Side-chain changes in a minibinder for ribosomal protein uL10

This site asks a binder to cover an extended, largely nonpolar surface of helices, loops and strands while accommodating the charged side chains scattered along it. The target is large ribosomal subunit protein uL10 from unclassified Candidatus Margulisiibacteriota, and the binder is a 64-residue, two-helix protein. All structures and binding effects described here come from computation rather than experiment.

Target sequence: MVRPEKVKVVDETRSIIDESSIAIVADYRGTNVTKLNELRNKLRESDTVCKVLKNTLVKIALTEAKVPFNEELFVGPSIFIFGKSDPVTPAKVLADFAKNNEFFKVKGGFLDKKQITIADIKNLASLPNREQLIAQVIGTMNAPIRGLVTVLSGPMRNFANVIEAIRKQKEDGNQ

Starting binder: SEEMIRILYDYQVADFRKQVEARITIEDMEEKGFSDKEVDAKTEEFKKQLEAIAEKYLEELKNL

Predicted starting complex, target first:
């Protein structure tokens, strides 16, 4: 099923997937080459790999790596951004790029080889950077350290509600 | 101070990663028809893991 030249691409893609903490999948149609080059340059500063890849070859690589995925993620041509060490920086760059580029649409991605949603990527992109953490520490100079950790776990504040919503779906289904 | 910022950043990432793992795991268990008892037990396990992550990084901050 896979031709020899495509076996090379699959093997390289699998190696990148194995080295990466995050992969982000986006539709780049309608985004001009100048804008895409700007994106590539920003990402180059953050230890990332940014590639246009055929969806079928990526799906083969994911299947060989035993990474589950929904087929819906791979509808339409895709550009892939792989972050090796820091998952936050690639997410911030792409979220900002998508805001400023109407036709560039993030479709989803993978974190620690688990498929994640657009909402997950937006939440990851919203985590404070170093400058914001410095400001938060200064702003809470007299507060206990415990309070600072509580503020920084803001995405966590709805955890109990999310779990309850999932359980209520199960109750409704079981009647 | 630089060590403090690094620890706080690492906490945020670790917390986020665990929250994503927890959601995906619970959703998968519900989809596969696990009992309420099993889901409750797993939910409590994840709650304890999230608390342990916070306590780990708090301890690192206190030891600076």

Unless stated otherwise, residues numbered up to 64 are the binder's and higher numbers are the target's. Each design is made from and compared with the template, the best design so far.

Design 1 carries Glu21→Ala, Ile26→Tyr and Glu27→Leu in the first helix. Ile26 rests on the target's Ile163, while Glu21 and Glu27 only graze Lys114 and Ile166, respectively. Predicted binding is essentially unchanged, and the template stays. Tyr26 adds contact with Ile166, but Ala21 remains peripheral and Leu27 finds no steady partner.

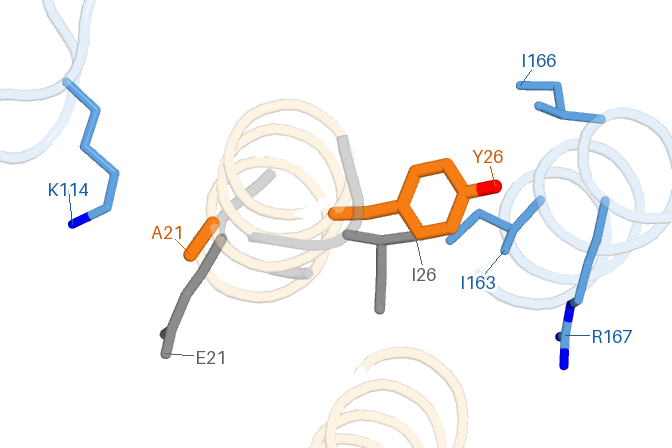
Ile26→Tyr and Glu21→Ala near Lys114, Ile163 and Ile166, with old side chains gray, new ones orange and target residues blue. Dashes in these pictures mark polar contacts in a single prediction; some don't hold up in repeat predictions, and the text doesn't count them.

Design 2 makes Lys47→Glu and Ala54→Tyr in the second helix, where the old residues just reach Phe159 and Val149, respectively. It comes out ahead in the prediction and becomes the template. Glu47 packs against Phe159, and Tyr54 lies on Val149 and hydrogen-bonds to Thr150. The ring plausibly fills space that alanine leaves empty, though either mutation may contribute.

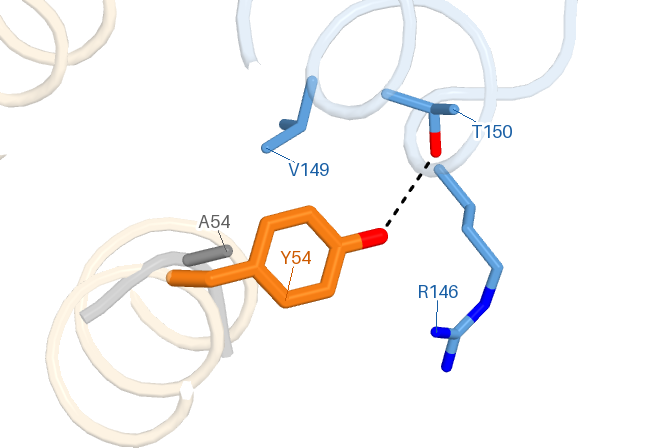
Ala54→Tyr beside the target's Arg146, Val149 and Thr150.

Design 3 combines Gln12→Ala, Gln19→Ile, Lys42→Ala and Leu58→Ile. Gln12 hydrogen-bonds to the backbone of Pro128, and Gln19 to that of Pro155 and Phe159. Leu58 touches Ile145 and Arg146, while Lys42 has no stable contact. The set is predicted to diminish binding sharply and is dropped. No reliable binding position emerges, perhaps because neither alanine nor isoleucine can supply the glutamines' side-chain hydrogen bonds.

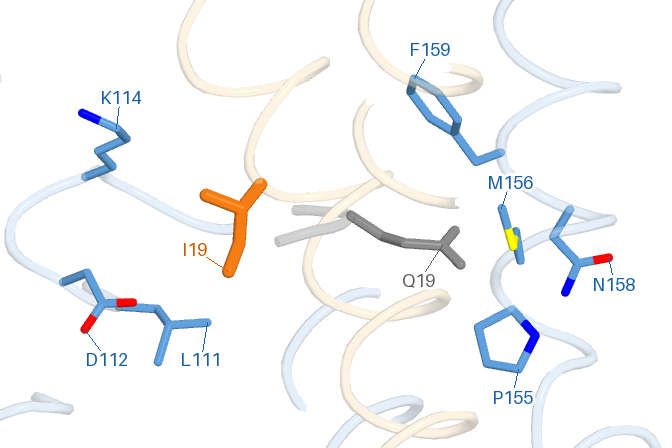
Gln19→Ile, overlaid on the template's pose, near Pro155, Met156 and Phe159.

Design 4 introduces Glu30→Val, Asp36→Glu, Leu58→Asp and Lys62→Glu. Glu30 and Asp36 both form salt bridges with Lys170, Leu58 contacts Ile145 and Arg146, and Lys62 sits near the like-charged Arg146. The result is a better predicted binder and the new template. Glu62 now pairs with Arg146, and Val30 packs on Lys170. Turning repulsion into attraction at Arg146 may outweigh the lost Lys170 bridges, the weak contact of Asp58 and the approach of Glu36 to Glu171.

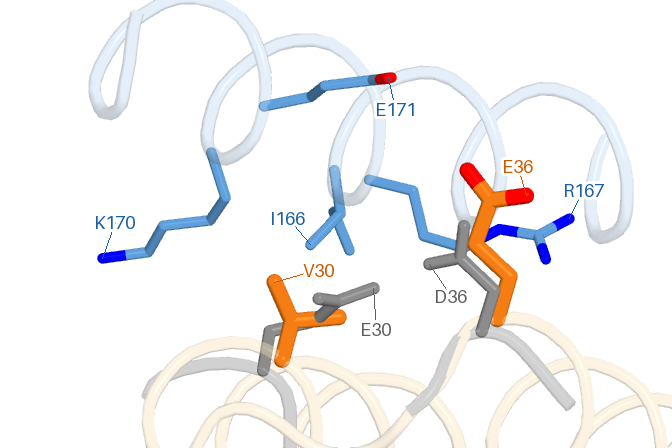
Glu30→Val and Asp36→Glu near Ile166, Arg167, Lys170 and Glu171.

Design 5 has Arg6→His and Val13→Phe. Arg6 brushes Arg130, and Val13 sits against Pro87. This pair falls far behind in the prediction and is not kept. His6 makes no steady contact and Phe13 still meets Pro87, but Arg17 loses its packing on Leu111 and Glu21 its packing on Lys114. The bulky ring may displace this stretch of helix.

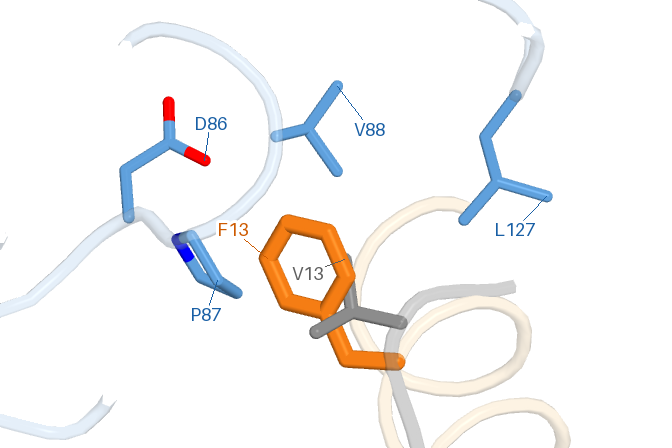
Val13→Phe beside Asp86, Pro87, Val88 and Leu127.

Design 6 brings together Tyr11→Glu, Ile24→Val, Tyr54→Phe and Leu61→Met. Tyr11, Tyr54 and Leu61 all touch Val149, Tyr54 also hydrogen-bonds to Thr150, and Ile24 rests on Lys114. It is a much poorer predicted binder and is discarded. The model cannot place it with confidence. A carboxylate facing nonpolar Val149 and the missing hydroxyl at position 54 are both possible causes.

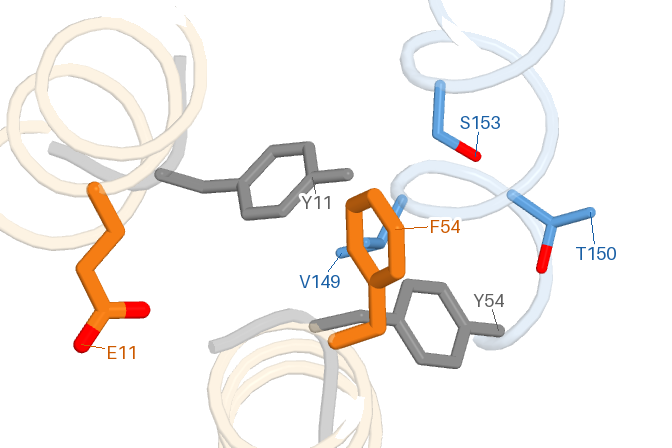
Tyr54→Phe and Tyr11→Glu, overlaid on the template's pose, near Val149, Thr150 and Ser153.

Design 7 makes Arg23→Phe and Leu50→Trp. Arg23 forms a salt bridge with Asp120 and leans on Ile166, while Leu50 contacts Phe159. The mutations are predicted to diminish binding greatly, so the template stands. No dependable complex is obtained. Phenylalanine cannot balance the charge of Asp120, and tryptophan may be too large for the space beside Phe159.

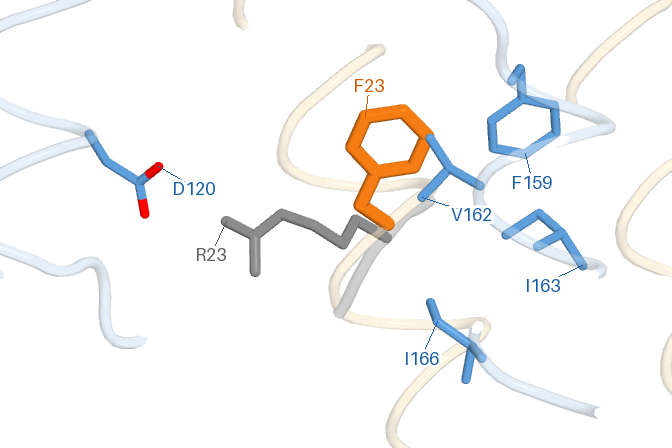
Arg23→Phe among Asp120, Phe159, Val162 and Ile166.

Design 8 carries Asp15→Asn, Val20→Trp and Lys37→Glu. Val20 touches Leu111, Asp15 skims Met156, and Lys37 has no lasting partner. The combination is predicted to boost binding and becomes the template. Trp20 spreads over Leu111, Lys114, Gln115, Ile116 and Asp120 and hydrogen-bonds to the last, while neighboring Glu21 gains a salt bridge with Lys114. Since Asn15 and Glu37 contact little, the large indole with its polar NH is the likeliest contributor.

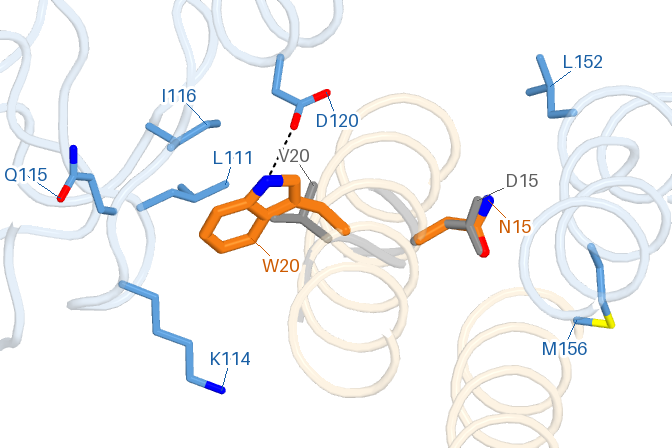
Val20→Trp and Asp15→Asn with Leu111, Lys114, Ile116, Asp120, Leu152 and Met156.

Design 9 pairs Leu8→Ala with Tyr9→Phe. Leu8 packs against Val149 and Leu152, and Tyr9 lies on Leu133 and hydrogen-bonds to Asp86. It comes out well behind in the prediction and is set aside. Ala8 scarcely reaches the target's leucines, and Phe9 retains packing but has no hydroxyl for Asp86. Both losses may matter, as may that of the bridge from Glu21 to Lys114.

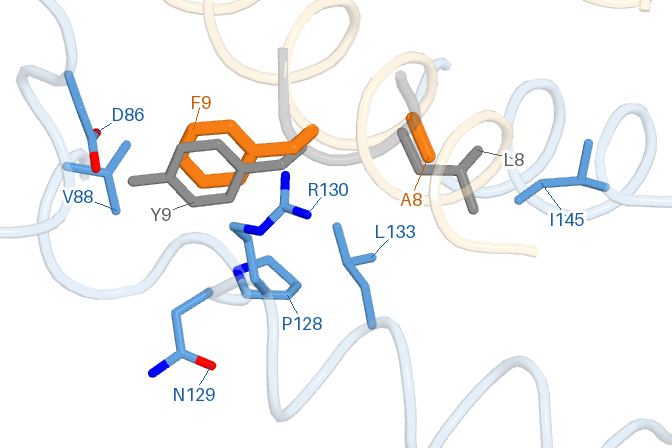
Tyr9→Phe and Leu8→Ala near Asp86, Val88, Arg130 and Leu133.

Design 10 changes two first-helix residues that lack steady target contacts, through Arg6→Glu and Glu31→Ala. It is a better predicted binder, and both mutations are carried forward. Glu6 forms a salt bridge with Arg130, whereas Ala31 still has no partner. Placing an opposite charge beside the target's arginine probably explains the gain.

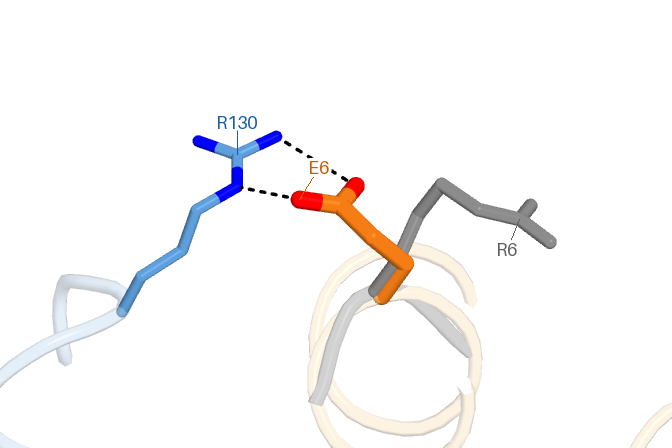
Arg6→Glu next to the target's Arg130.

Design 11 makes Ile5→Pro and Tyr11→Phe. Ile5 touches Arg130, Leu133, Ile134 and Val137, and Tyr11 rests on Val149. The design comes out ahead in the prediction and takes over as template. Phe11 covers Val149, Leu152 and Ser153, but Pro5 keeps only Ile134, and the salt bridges from Asp58 and Glu62 to Arg146 disappear. A fully nonpolar ring may seat better here, and proline is often tolerated near a helix's start, but the contacts explain the gain only partly.

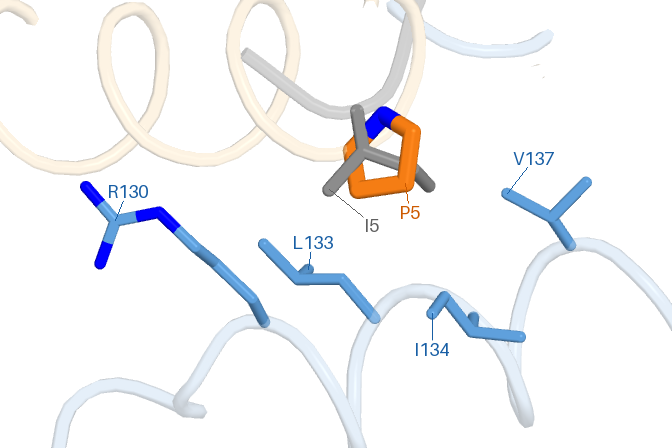
Ile5→Pro near Arg130, Leu133, Ile134 and Val137.

Design 12 contains Arg17→Gln and Leu61→Val. Arg17 lies along Pro87 and Leu111 and pairs with Asp112, while Leu61 spans Ile145 and Val149. A far poorer predicted binder results, and it is not retained. Gln17 keeps only Leu111 and Val61 only Ile145. Losing the salt bridge and shortening both side chains probably loosens each helix's hold.

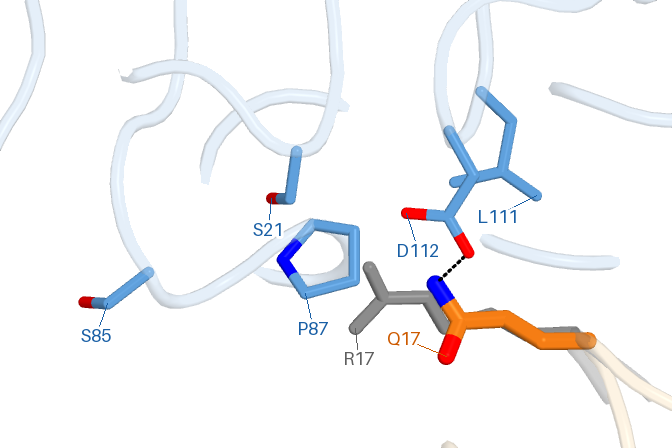
Arg17→Gln beside Pro87, Leu111 and Asp112.

Design 13 combines Leu8→Ile with Val39→Ala. Leu8 sits against Leu148 and Leu152, and Val39 is at the fringe of Arg167. The pair is predicted to diminish binding strongly and is dropped. The binder shifts on the target: Ile8 trades Leu152 for Leu133, Ala39 meets Ile163, and Arg17 leaves Pro87 and Leu111. Isoleucine branches closer to the backbone and may fit this patch less well.

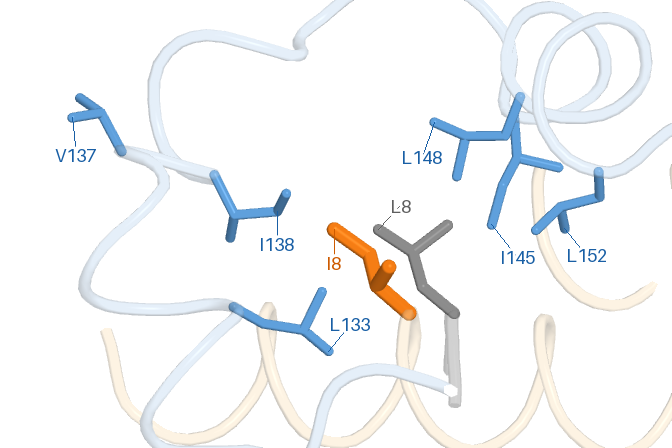
Leu8→Ile among Leu133, Val137, Leu148 and Leu152.

Design 14 introduces Tyr9→Met and Val30→Trp. Tyr9 hydrogen-bonds to Asp86 and also contacts Asn129, Arg130 and Leu133, while Val30 touches Ile166 and Lys170. The prediction puts it far behind, leaving the template in place. Trp30 adds Arg167, but Met9 keeps only Arg130 and Leu133. As with phenylalanine at position 9, the bond to Asp86 is gone, which suggests that the hydroxyl matters.

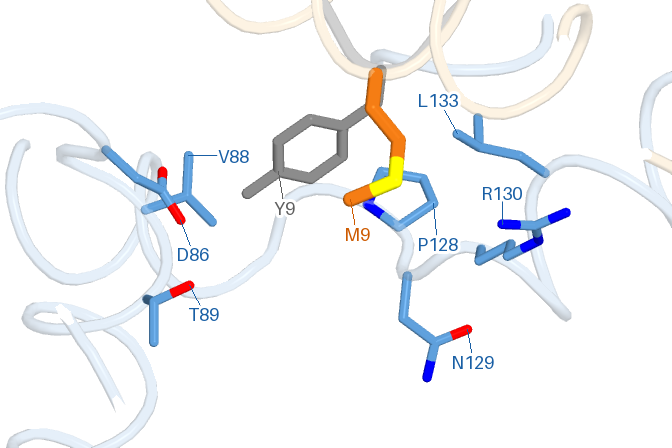
Tyr9→Met near Asp86, Asn129, Arg130 and Leu133.

Design 15 has Leu8→Ile together with Leu50→Tyr. Leu8 contacts Leu148 and Leu152, and Leu50 contacts Phe159. It is a poorer predicted binder and is not adopted. Ile8 again exchanges Leu152 for Leu133, and Tyr50 packs on Met156 instead of Phe159. The loss is smaller than in design 13, so the accompanying mutations apparently matter too.

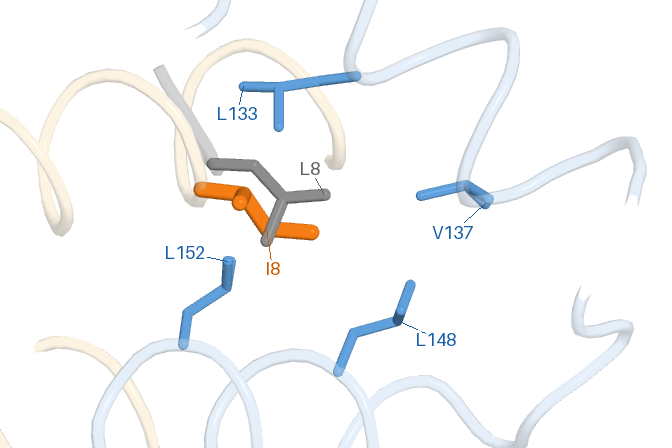
Leu8→Ile with the target's Leu133, Val137, Leu148 and Leu152.

Design 16 makes Asn15→Ser and Trp20→Ile. Asn15 only grazes Pro155, while Trp20 covers the surface from Leu111 to Ile116 and hydrogen-bonds to Asp120. Predicted binding drops steeply, and the template is unchanged. Ser15 picks up Met156, but Ile20 touches only Leu111 and Asp120, without the hydrogen bond, and Glu21 loses its bridge to Lys114. This supports the inference that a small aliphatic residue underfills the site.

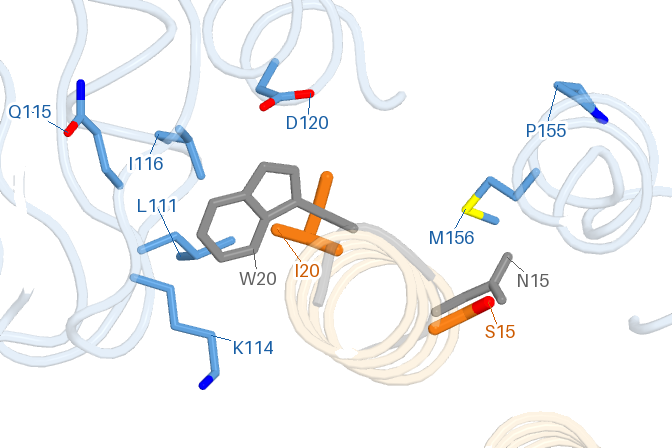
Trp20→Ile and Asn15→Ser with Leu111, Lys114, Ile116, Asp120, Pro155 and Met156.

Design 17 carries Glu21→Asp and Arg23→Pro. Glu21 pairs with Lys114, and Arg23 pairs with Asp120 and packs on Val162. It trails far behind in the prediction and is discarded. Its position on the target is unresolved. Proline removes the charge and probably disrupts the middle of the helix, and the shorter aspartate may fall short of Lys114.

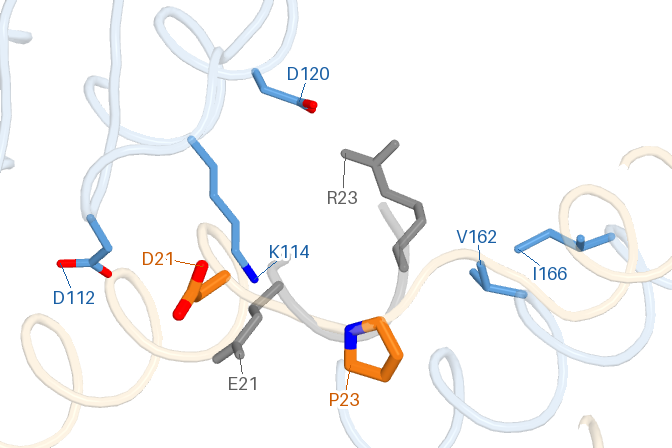
Arg23→Pro and Glu21→Asp, overlaid on the template's pose, near Lys114, Asp120 and Val162.

Design 18 combines Leu8→Tyr, Phe11→Met and Ile26→Met. Leu8 touches Leu148 and Leu152, Phe11 covers Val149, Leu152 and Ser153, and Ile26 rests on Ile163 and Ile166. The set is predicted to diminish binding and is not kept. Tyr8 and Met11 both reach Ile145 and give up Leu152, while Met26 moves to Phe159. Leaving Leu152 less covered may contribute, as may Arg17's lost packing on Pro87 and Leu111.

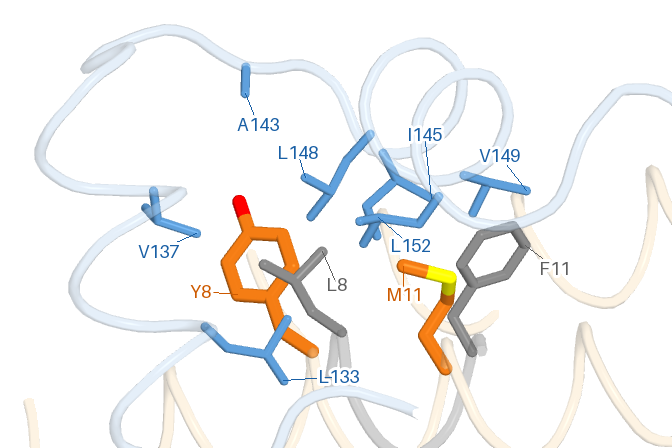
Leu8→Tyr and Phe11→Met near Val137, Ile145, Leu148, Val149 and Leu152.

The best design overall is design 11, which accumulates the mutations of designs 2, 4, 8, 10 and 11. It is a far better predicted binder than the starting sequence, and its interface is modelled with confidence.

Final binder: SEEMPEILYDFQVANFRKQWEARITIEDMVAKGFSEEEVDAKTEEFEKQLEAIYEKYDEELENL

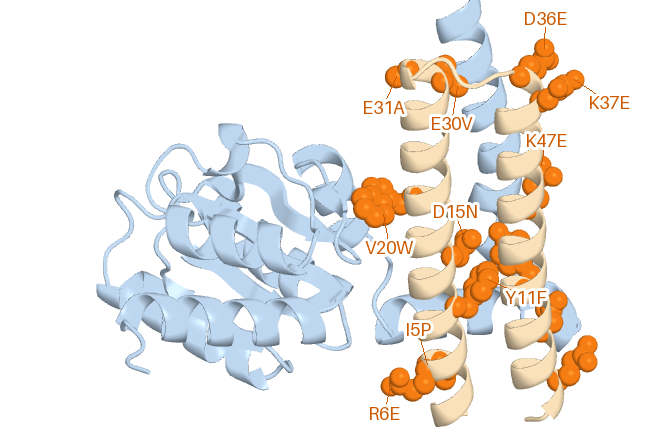
The final complex, with the target pale blue, the binder pale orange and side chains that differ from the start as orange spheres.

Because mutations always come in groups, preferences at single positions are inferences. The predictions favor nonpolar cover of the target's helical surface, with binder Leu8 on Leu148 and Leu152, Phe11 on Val149 and Leu152, Leu50 on Phe159, and Leu61 on Ile145 and Val149. Tyr54 adds a ring that ends up against Ser153 and Met156. They also favor aromatic residues that can donate a hydrogen bond, Tyr9 to Asp86 and Trp20 to Asp120, along with glutamine at position 19 for the backbone of Pro155.

For the target's charges, the predictions favor opposite partners: arginines at binder positions 17 and 23 for Asp112 and Asp120, and glutamates at 6 and 62 near Arg130 and Arg146. They weigh against replacing Leu8, removing the hydroxyl of Tyr9, shrinking Trp20, neutralizing Arg17 or Arg23, placing large rings at positions 13 and 50, and putting proline in the middle of a helix.